# Shaping a nanobody against holo-[acyl-carrier-protein] synthase

The target is bacterial holo-[acyl-carrier-protein] synthase, the enzyme that attaches a phosphopantetheine arm to acyl carrier protein. Our site is mostly helical, with contributions from a strand and a loop.

Target sequence: MEIGVDCIPISRFKNIEKNKNLLKKIFTEKEMEYCLKRKPSKQHFAVRFAAKEAILKALYPLNIILPLNQIEILNQEKTGQPYVNIKNLPKKLNIKLSLSHAGNMAIAHALIYK

Starting nanobody (VHH, 117 residues): QVQLVESGGGLVQPGGSLRLSCAASRSISGAYYMGWYRQAPGKERESVASHNLLDGPKYADSVKGRFTISRDNAKNTVYLQMNSLKPEDTAVYYCTTEIGRFFPPSWGQGTQVTVSS

Computed backbone of the complex, before any changes:
């Protein structure tokens, strides 16, 4: 069982929409579509970035390192619950997320188990 | 752990150029932070150039306009292009990386750069 957490200021993302190359390095098309439809978009990008970083921290003890845009953070249509989609994960793993933000801070917690 | 190996150091005349390389043992395409530090004899290690995924490149005032950090993700290599070298640039140069935010940094063993007539 592995855990990871990340916490990042939302203000780091206030101009992210203007940086198309950075968006493509970090986020998938589905993630960009979700975030850009919401105003302001910065908090939605920030919490997804924190989630990806939390997942990286939880994967690192397992010797798994992935590009950020291969760790996809989606929301279930009915509940809005976040979940993770990773296509090229070398092991069968269960990943659970909890996401939150308040004021200028976004936080994400990841739990990874077999 | 990411292992880092620096190369490309050496002796060069003032005004000359060198290109330092830092080869990583694993993919650095997702790395949050890549940096070059240097340490001259009797001095503390200081940041020279760095690249942060969100903020982009930053340079020490003493090297702005002369040094450029870059990377080749396909080769898992970070570069430091050093132009217009001065005797004050003489130091051991170290590469460092943080794969994710607040991960323990990995450090190379360093490469010597000597700028002398």
């Amino acid at each position: 069982m592995e855990i990871g957490v990340d916490c990042i200021p939302i203000s780091r993302f206030k101009n992210i929409e203007k940086n198309k190359n950075l968006l493509k390095k970090i986020f998938t098309e589905k993630e960009m579509e979700y975030c850009l439809k919401r105003k302001p978009s910065k908090q939605h990008f920030a919490v997804r970035f924190a989630a990806k970083e939390a997942i990286l921290k939880a994967l690192y003890p397992l010797n798994i390192i992935l590009p950020l845009n291969q760790i996809e953070i989606l929301n279930q249509e009915k509940t809005g619950q976040p979940y993770v989609n990773i296509k090229n994960l070398p092991k069968k793993l269960n990943i659970k997320l909890s996401l939150s933000h308040a004021g200028n801070m976004a936080i994400a917690h990841a739990l990874i188990y077999k | 752990q990411v292992q880092l190996v620096e190369s490309g150091g050496g002796l060069v005349q003032p005004g000359g150029s060198l290109r330092l390389s830092c080869a990583a043992s694993r993919s650095i395409s997702g790395a949050y932070y890549m940096g070059w530090y240097r340490q001259a004899p009797g001095k503390e290690r200081e940041s020279v150039a760095s690249h942060n995924l969100l903020d982009g490149p930053k340079y020490a005032d003493s090297v702005k306009g002369r040094f450029t950090i870059s990377r080749d993700n396909a080769k898992n290599t970070v570069y430091l292009q050093m132009n217009s070298l001065k005797p004050e640039d003489t130091a051991v140069y170290y590469c460092t990386t943080e794969i994710g935010r607040f991960f323990p940094p990995s450090w190379g063993q360093g490469t010597q750069v000597t700028v002398s007539s």

On the target, the site mixes hydrophobic residues, such as Phe13, Leu22, Ile26, Phe49 and Tyr60, with charged ones, including Asp6, Arg12, Lys25, Glu53 and Lys57. Numbering runs sequentially along each chain, without an antibody scheme.

All structures and binding effects here are computational predictions, not laboratory measurements. Each step makes substitutions in the binder and compares the variant with the current lead, the best design so far, which is initially the starting nanobody.

## Step 1

What is the predicted effect on binding of arginine 101 to methionine with phenylalanine 103 to glutamate?

Result: Decline, and a large one. In the lead's CDR3, Arg101 forms a salt bridge with target Asp6, hydrogen-bonds to the Cys7 backbone and lies against Ile8, Phe49 and Glu53. Binder Phe103 rests on target Leu56, Lys57 and Tyr60. The variant cannot be placed reliably, plausibly because it gives up both a charge pair and a greasy contact.

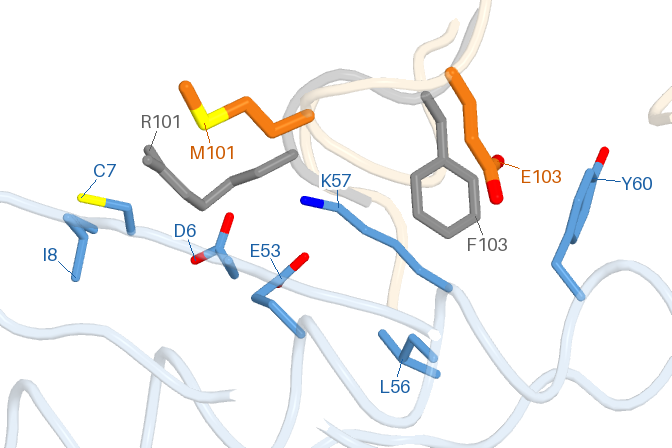
Arginine 101 to methionine and phenylalanine 103 to glutamate, overlaid on the earlier pose, with old side chains gray, new ones orange and target residues, including Asp6 and Tyr60, blue. Each close-up shows one of several predicted models, with close polar atoms joined by dashes; the text goes by what most predictions agree on, which may be fewer bonds.

## Step 2

Are leucine 53 to methionine and phenylalanine 103 to tyrosine worth keeping?

Result: No, predicted binding declines. Binder Leu53, in CDR2, nestles against target Leu22, Ile26 and Phe49. Methionine is more flexible, and tyrosine brings a hydroxyl to position 103. Both changes look mild, but with no dependable pose we cannot say which costs more.

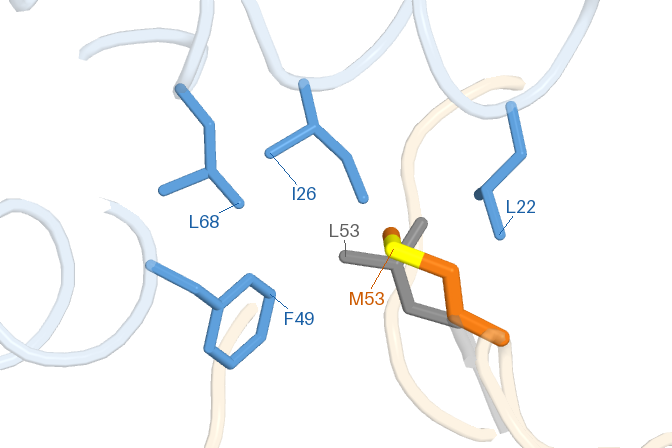
Leucine 53 to methionine, beside target Leu22, Ile26 and Phe49.

## Step 3

With arginine 26 to tryptophan and leucine 54 to histidine, is the modelled binder tighter or looser?

Result: Much looser. Binder Arg26, in CDR1, hydrogen-bonds to target Asn63 and touches Ile65, while binder Leu54 sits against target Arg12, Phe13 and Phe49. The variant's position is uncertain. Tryptophan lacks arginine's flexible reach, and polar histidine may suit the phenylalanines poorly.

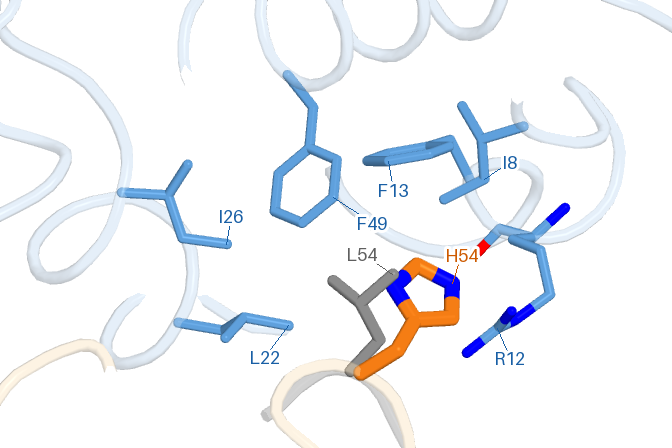
Leucine 54 to histidine, overlaid on the earlier pose near target Arg12, Phe13 and Phe49.

## Step 4

What verdict describes predicted binding after leucine 54 to phenylalanine and phenylalanine 102 to tyrosine?

Result: Decline. No trustworthy pose emerges. Binder Phe102 only grazes target Asp6 and Lys57, so it has little contact to lose. Position 54 stays hydrophobic, which suggests that shape may matter there too, though the paired substitutions leave this open.

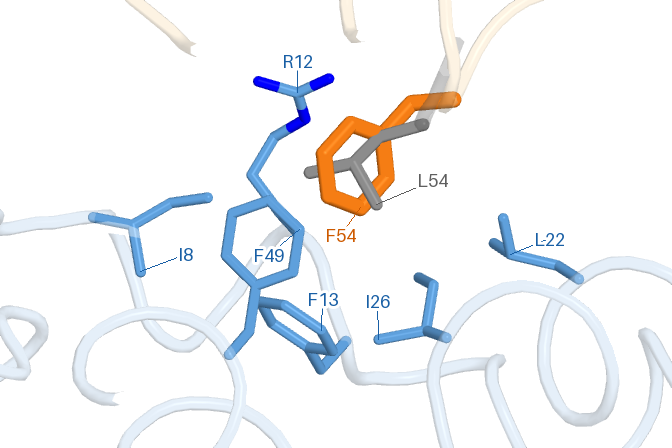
Leucine 54 to phenylalanine, beside target Arg12, Phe13 and Phe49.

## Step 5

Would we keep arginine 101 to tyrosine with phenylalanine 103 to glycine?

Result: No, computed binding falls sharply, and the binder's placement is unresolved. Tyrosine cannot replace the salt bridge to target Asp6. Glycine leaves no side chain to cover target Leu56, Lys57 and Tyr60, and may also make CDR3 floppier.

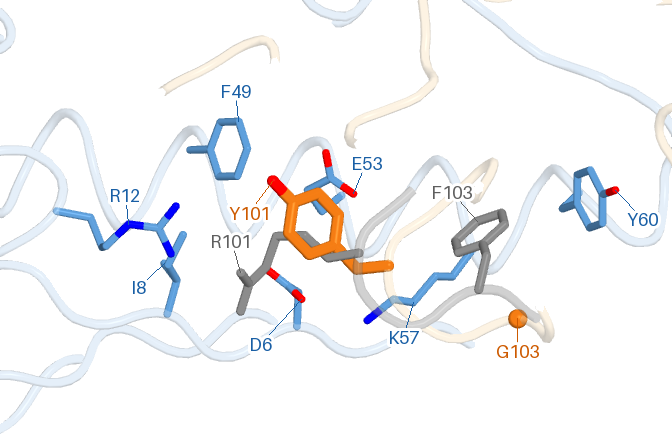
Arginine 101 to tyrosine and phenylalanine 103 to glycine, overlaid on the earlier pose near target Asp6, Glu53 and Tyr60.

## Step 6

Do asparagine 52 to aspartate and arginine 101 to histidine tighten or loosen predicted binding?

Result: They loosen it greatly. Binder Asn52 just brushes target Arg12, so an acid there might seem attractive. But histidine at 101 is short and mostly neutral, probably unable to match arginine's hold on target Asp6 and Cys7. The model offers no firm pose to check this against.

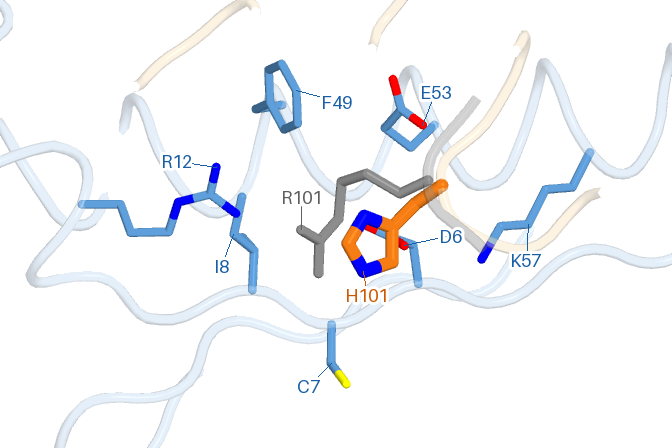
Arginine 101 to histidine, beside target Asp6, Cys7 and Glu53.

## Step 7

What do arginine 26 to phenylalanine and isoleucine 99 to tryptophan do to modelled binding?

Result: Decline, a steep one, with no reliable pose. Both original side chains meet target Ile65, in the loop. Phenylalanine cannot supply the hydrogen bond to target Asn63, and two rigid aromatic groups may crowd this spot.

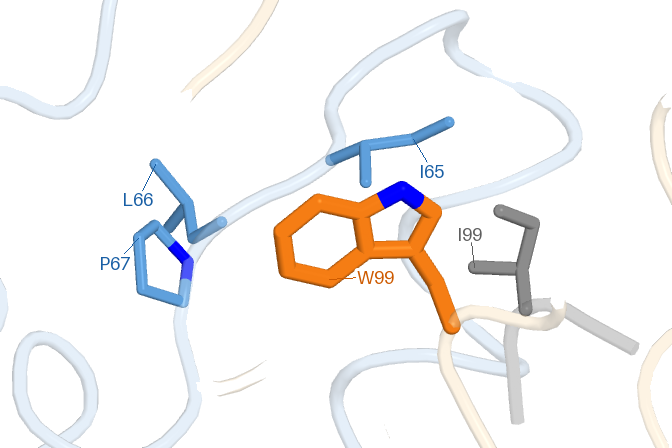
Isoleucine 99 to tryptophan, beside target Ile65, Leu66 and Pro67.

## Step 8

Are leucine 54 to tyrosine and aspartate 55 to tyrosine worth adopting?

Result: No, predicted binding drops heavily. Binder Asp55 forms a salt bridge with target Arg12, which binder Leu54 also touches. Two tyrosines remove that charge pair and add considerable bulk to CDR2. Either could explain why the variant finds no convincing position.

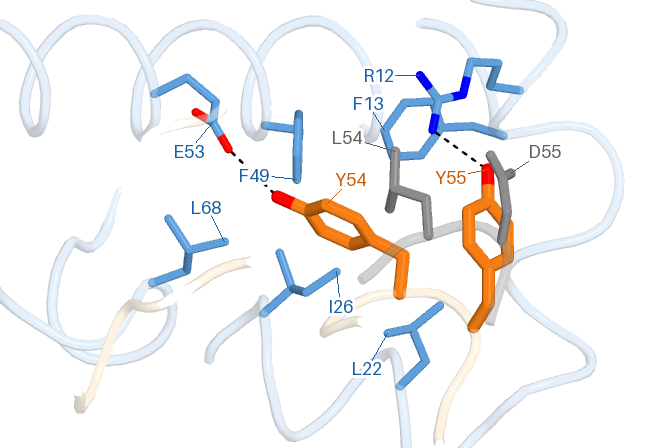
Leucine 54 to tyrosine and aspartate 55 to tyrosine, beside target Arg12, Phe13 and Phe49.

## Step 9

Should we expect a tighter or looser binder from leucine 53 to tyrosine with arginine 101 to methionine?

Result: Far looser in the prediction, and its pose is doubtful. Tyrosine may be too large for the patch formed by target Leu22, Ile26 and Phe49. Methionine retains much of arginine's length, but has no charge to offer target Asp6.

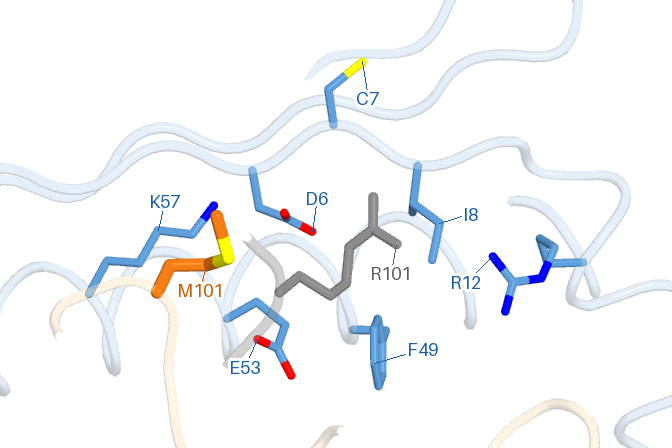
Arginine 101 to methionine, overlaid on the earlier pose near target Asp6, Cys7 and Glu53.

## Step 10

What verdict sums up the computed effect of glycine 30 to serine with asparagine 52 to leucine?

Result: Improvement. Binder Gly30, in CDR1, has no stable contact, whereas Ser30 rests on target Leu68 and hydrogen-bonds to its backbone. Binder Leu52 gives up asparagine's faint touch on target Arg12, and framework Arg71 now lies near the like charge of target Lys25. The new hydrogen bond is a plausible source of the gain, although neither substitution is tested alone. Both enter the current lead.

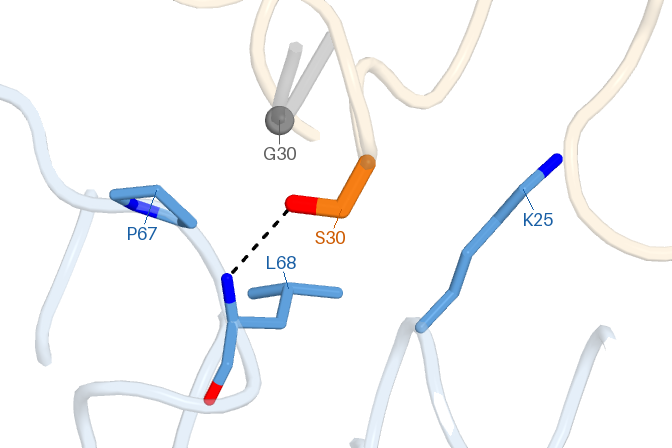
Glycine 30 to serine, beside target Lys25, Pro67 and Leu68.

## Step 11

Do tyrosine 32 to arginine and aspartate 55 to tryptophan earn a place?

Result: No, predicted binding is much weaker. Binder Tyr32 leans on target Phe49, and binder Asp55 pairs with target Arg12. The variant, which cannot be positioned with confidence, removes an aromatic contact and makes the binder more positive near that arginine, probably a poor trade.

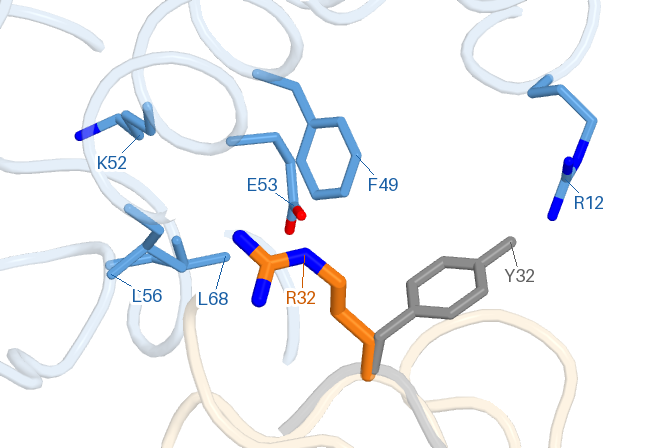
Tyrosine 32 to arginine, overlaid on the earlier pose near target Arg12, Phe49 and Glu53.

## Step 12

Is modelled binding tighter or looser with leucine 54 to asparagine and phenylalanine 102 to leucine?

Result: Looser by a wide margin, with no settled pose. Binder position 102 makes only glancing contact, so suspicion falls on 54. Asparagine is close to leucine in size, but its polar amide is likely a poor partner for target Phe13 and Phe49.

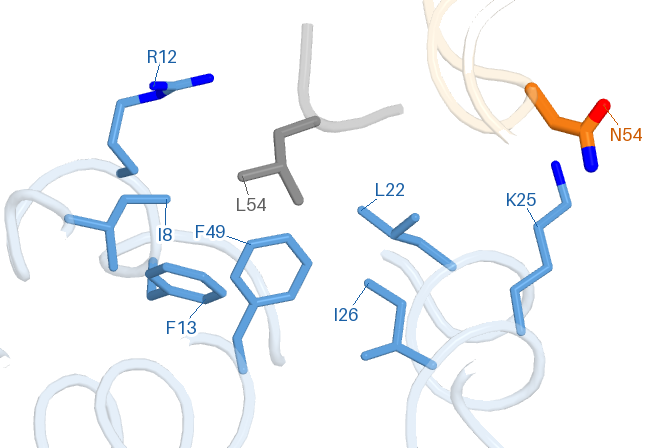
Leucine 54 to asparagine, overlaid on the earlier pose near target Arg12, Phe13 and Phe49.

## Step 13

How does predicted binding respond to serine 30 to threonine with arginine 101 to methionine?

Result: Decline, a large one. Threonine keeps a hydroxyl that could reach the target Leu68 backbone, though no secure pose confirms it. Methionine at binder 101 has now fared badly with three different partners, pointing toward the lost charge and hydrogen bonding.

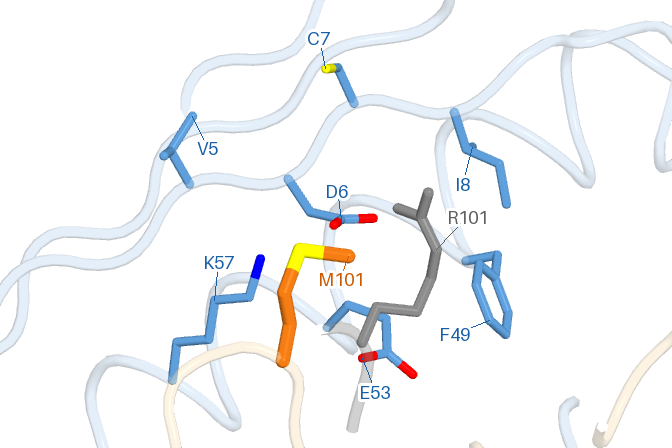
Arginine 101 to methionine, overlaid on the earlier pose near target Asp6, Ile8 and Glu53.

## Step 14

Would arginine 26 to threonine and arginine 101 to glutamine be worth keeping?

Result: No, computed binding suffers badly, and placement is unreliable. Threonine is probably too short to reach target Asn63. Glutamine can donate hydrogen bonds but cannot form a salt bridge with target Asp6, so polarity alone may not suffice at binder 101.

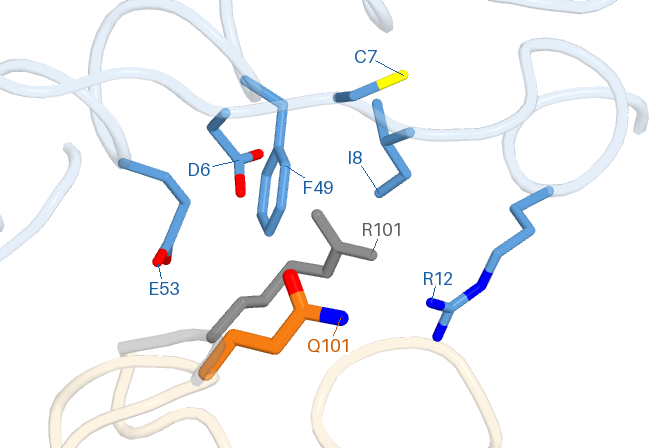
Arginine 101 to glutamine, beside target Asp6, Cys7 and Glu53.

## Step 15

Do serine 30 to aspartate and glycine 100 to phenylalanine give a tighter or looser predicted binder?

Result: Looser. Binder Asp30 keeps serine's contacts with target Leu68 and adds a salt bridge to Lys25. Binder Gly100 only skims target Glu53, whereas Phe100 lies on Leu56, Lys57 and Tyr60. Binder Gln1 and Ser29 also gain backbone hydrogen bonds.

But binder Leu53 leaves target Leu22 and Ile26 for Lys25, and binder Ile99 loses target Ile65. The new contacts appear to come at the expense of more valuable hydrophobic packing.

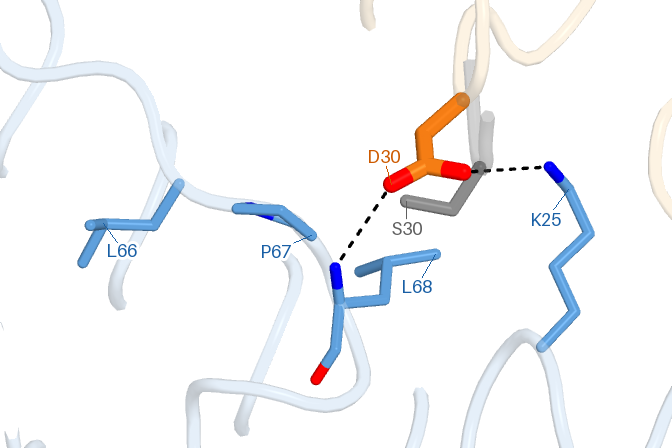
Serine 30 to aspartate, beside target Lys25, Pro67 and Leu68.

## Step 16

Which word fits the modelled effect of serine 30 to tyrosine with arginine 101 to leucine?

Result: Decline, and a severe one, without a credible pose. Tyrosine holds its hydroxyl much farther out than serine does, probably overshooting the target Leu68 backbone. Leucine offers neither a charge for target Asp6 nor a side-chain hydrogen bond for Cys7.

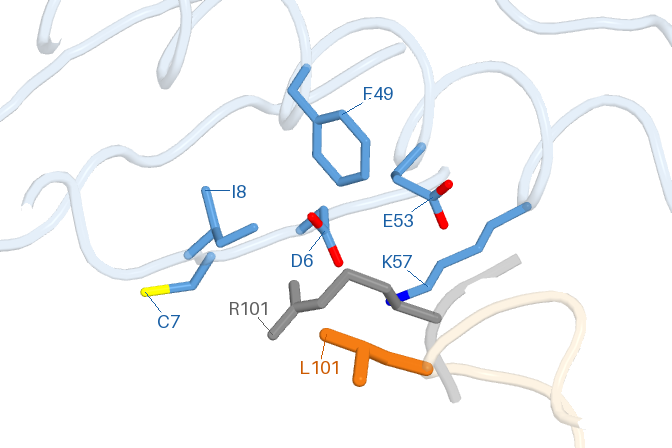
Arginine 101 to leucine, beside target Asp6, Cys7 and Glu53.

## Step 17

Should we keep phenylalanine 102 to asparagine with phenylalanine 103 to leucine?

Result: Yes, predicted binding improves. Binder Asn102 grazes target Asp6 and Lys57, as phenylalanine does. Binder Leu103 stays on target Lys57 and Tyr60 but no longer reaches Leu56. These contacts do not explain the gain; perhaps a polar residue suits the charged surroundings of 102 while leucine preserves enough packing. Both substitutions join the current lead.

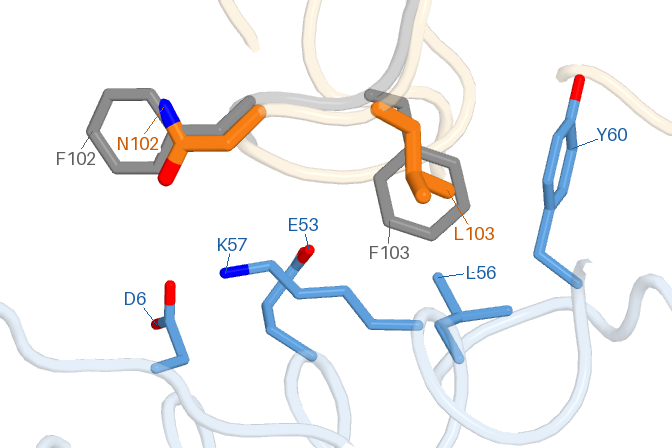
Phenylalanine 102 to asparagine and phenylalanine 103 to leucine, beside target Asp6, Lys57 and Tyr60.

## Step 18

Are methionine 34 to leucine and glutamate 98 to arginine predicted to tighten or loosen binding?

Result: They are predicted to tighten it. Neither position, in CDR1 and CDR3 respectively, touches the target consistently, before or after. Yet binder Asn102 now hydrogen-bonds to target Asp6 and packs against Lys57. Binder Arg101 keeps its salt bridge but loses packing on target Asp6 and a backbone hydrogen bond to Lys57, and binder Gln1 loses one to target Asn63. The effect seems indirect, perhaps through loop shape or overall charge. Both substitutions are carried forward.

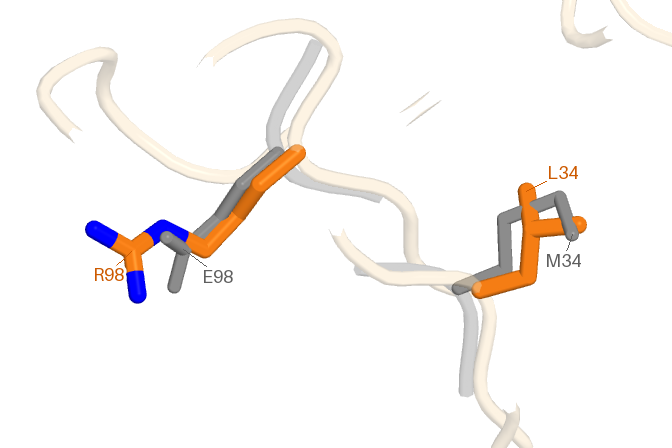
Methionine 34 to leucine and glutamate 98 to arginine, with no target residue close enough to draw.

## Step 19

What follows for computed binding from serine 30 to lysine with tyrosine 32 to methionine?

Result: Decline, a large one, leaving the pose undetermined. Lysine removes the small hydroxyl beside target Leu68 and may repel target Lys25. Methionine takes away the ring that meets target Phe49. The current lead stands.

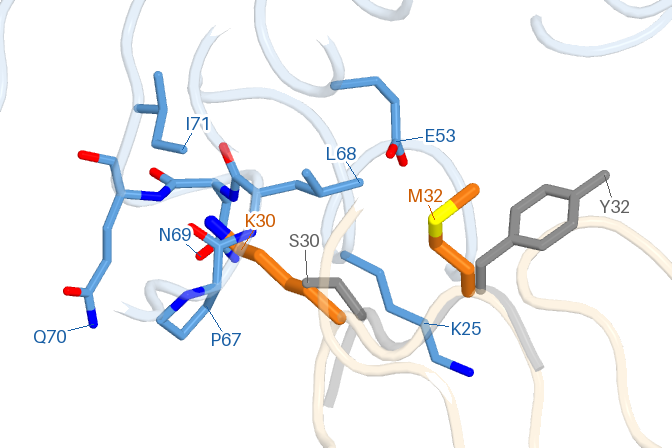
Serine 30 to lysine and tyrosine 32 to methionine, overlaid on the earlier pose near target Lys25, Glu53 and Leu68.

## What this target wants

The best design is the lead from step 18, with a confidently modelled interface and far better predicted binding than the start. It carries Ser30, Leu34, Leu52, Arg98, Asn102 and Leu103.

Final sequence: QVQLVESGGGLVQPGGSLRLSCAASRSISSAYYLGWYRQAPGKERESVASHLLLDGPKYADSVKGRFTISRDNAKNTVYLQMNSLKPEDTAVYYCTTRIGRNLPPSWGQGTQVTVSS

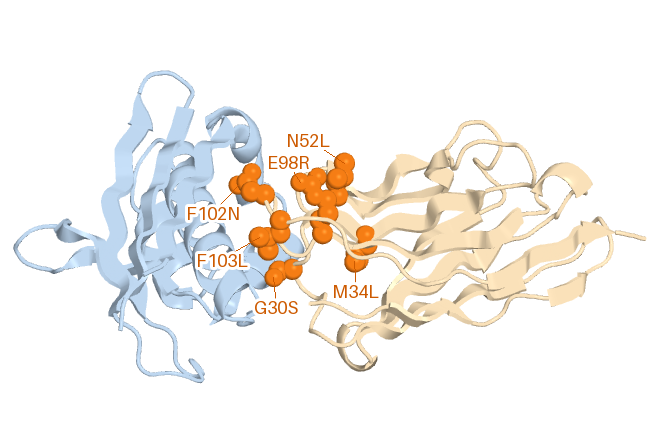
The whole final complex, with the target pale blue, the binder pale orange and side chains that differ from the start as orange spheres.

Because substitutions come in pairs, the lessons for single positions are inferences. The predictions most consistently favor arginine at binder 101, pairing with target Asp6 and bonding to the Cys7 backbone. In CDR2 they favor leucines at 53 and 54, covering target Phe13, Leu22, Ile26 and Phe49, with Asp55 facing target Arg12.

Around this core, they favor a small hydrogen-bonding residue at binder 30 for target Leu68, Tyr32 on target Phe49, Arg26 reaching target Asn63 and Ile99 on target Ile65. At the CDR3 tip, polar Asn102 with hydrophobic Leu103 suits target Asp6, Lys57 and Tyr60. Binder Leu34, Leu52 and Arg98 accompany gains without steady contacts of their own.

The predictions argue against removing the charges at binder 55 and 101, putting aromatic or polar residues at 53 and 54, and adding bulk that disturbs existing hydrophobic packing, even when it brings new contacts.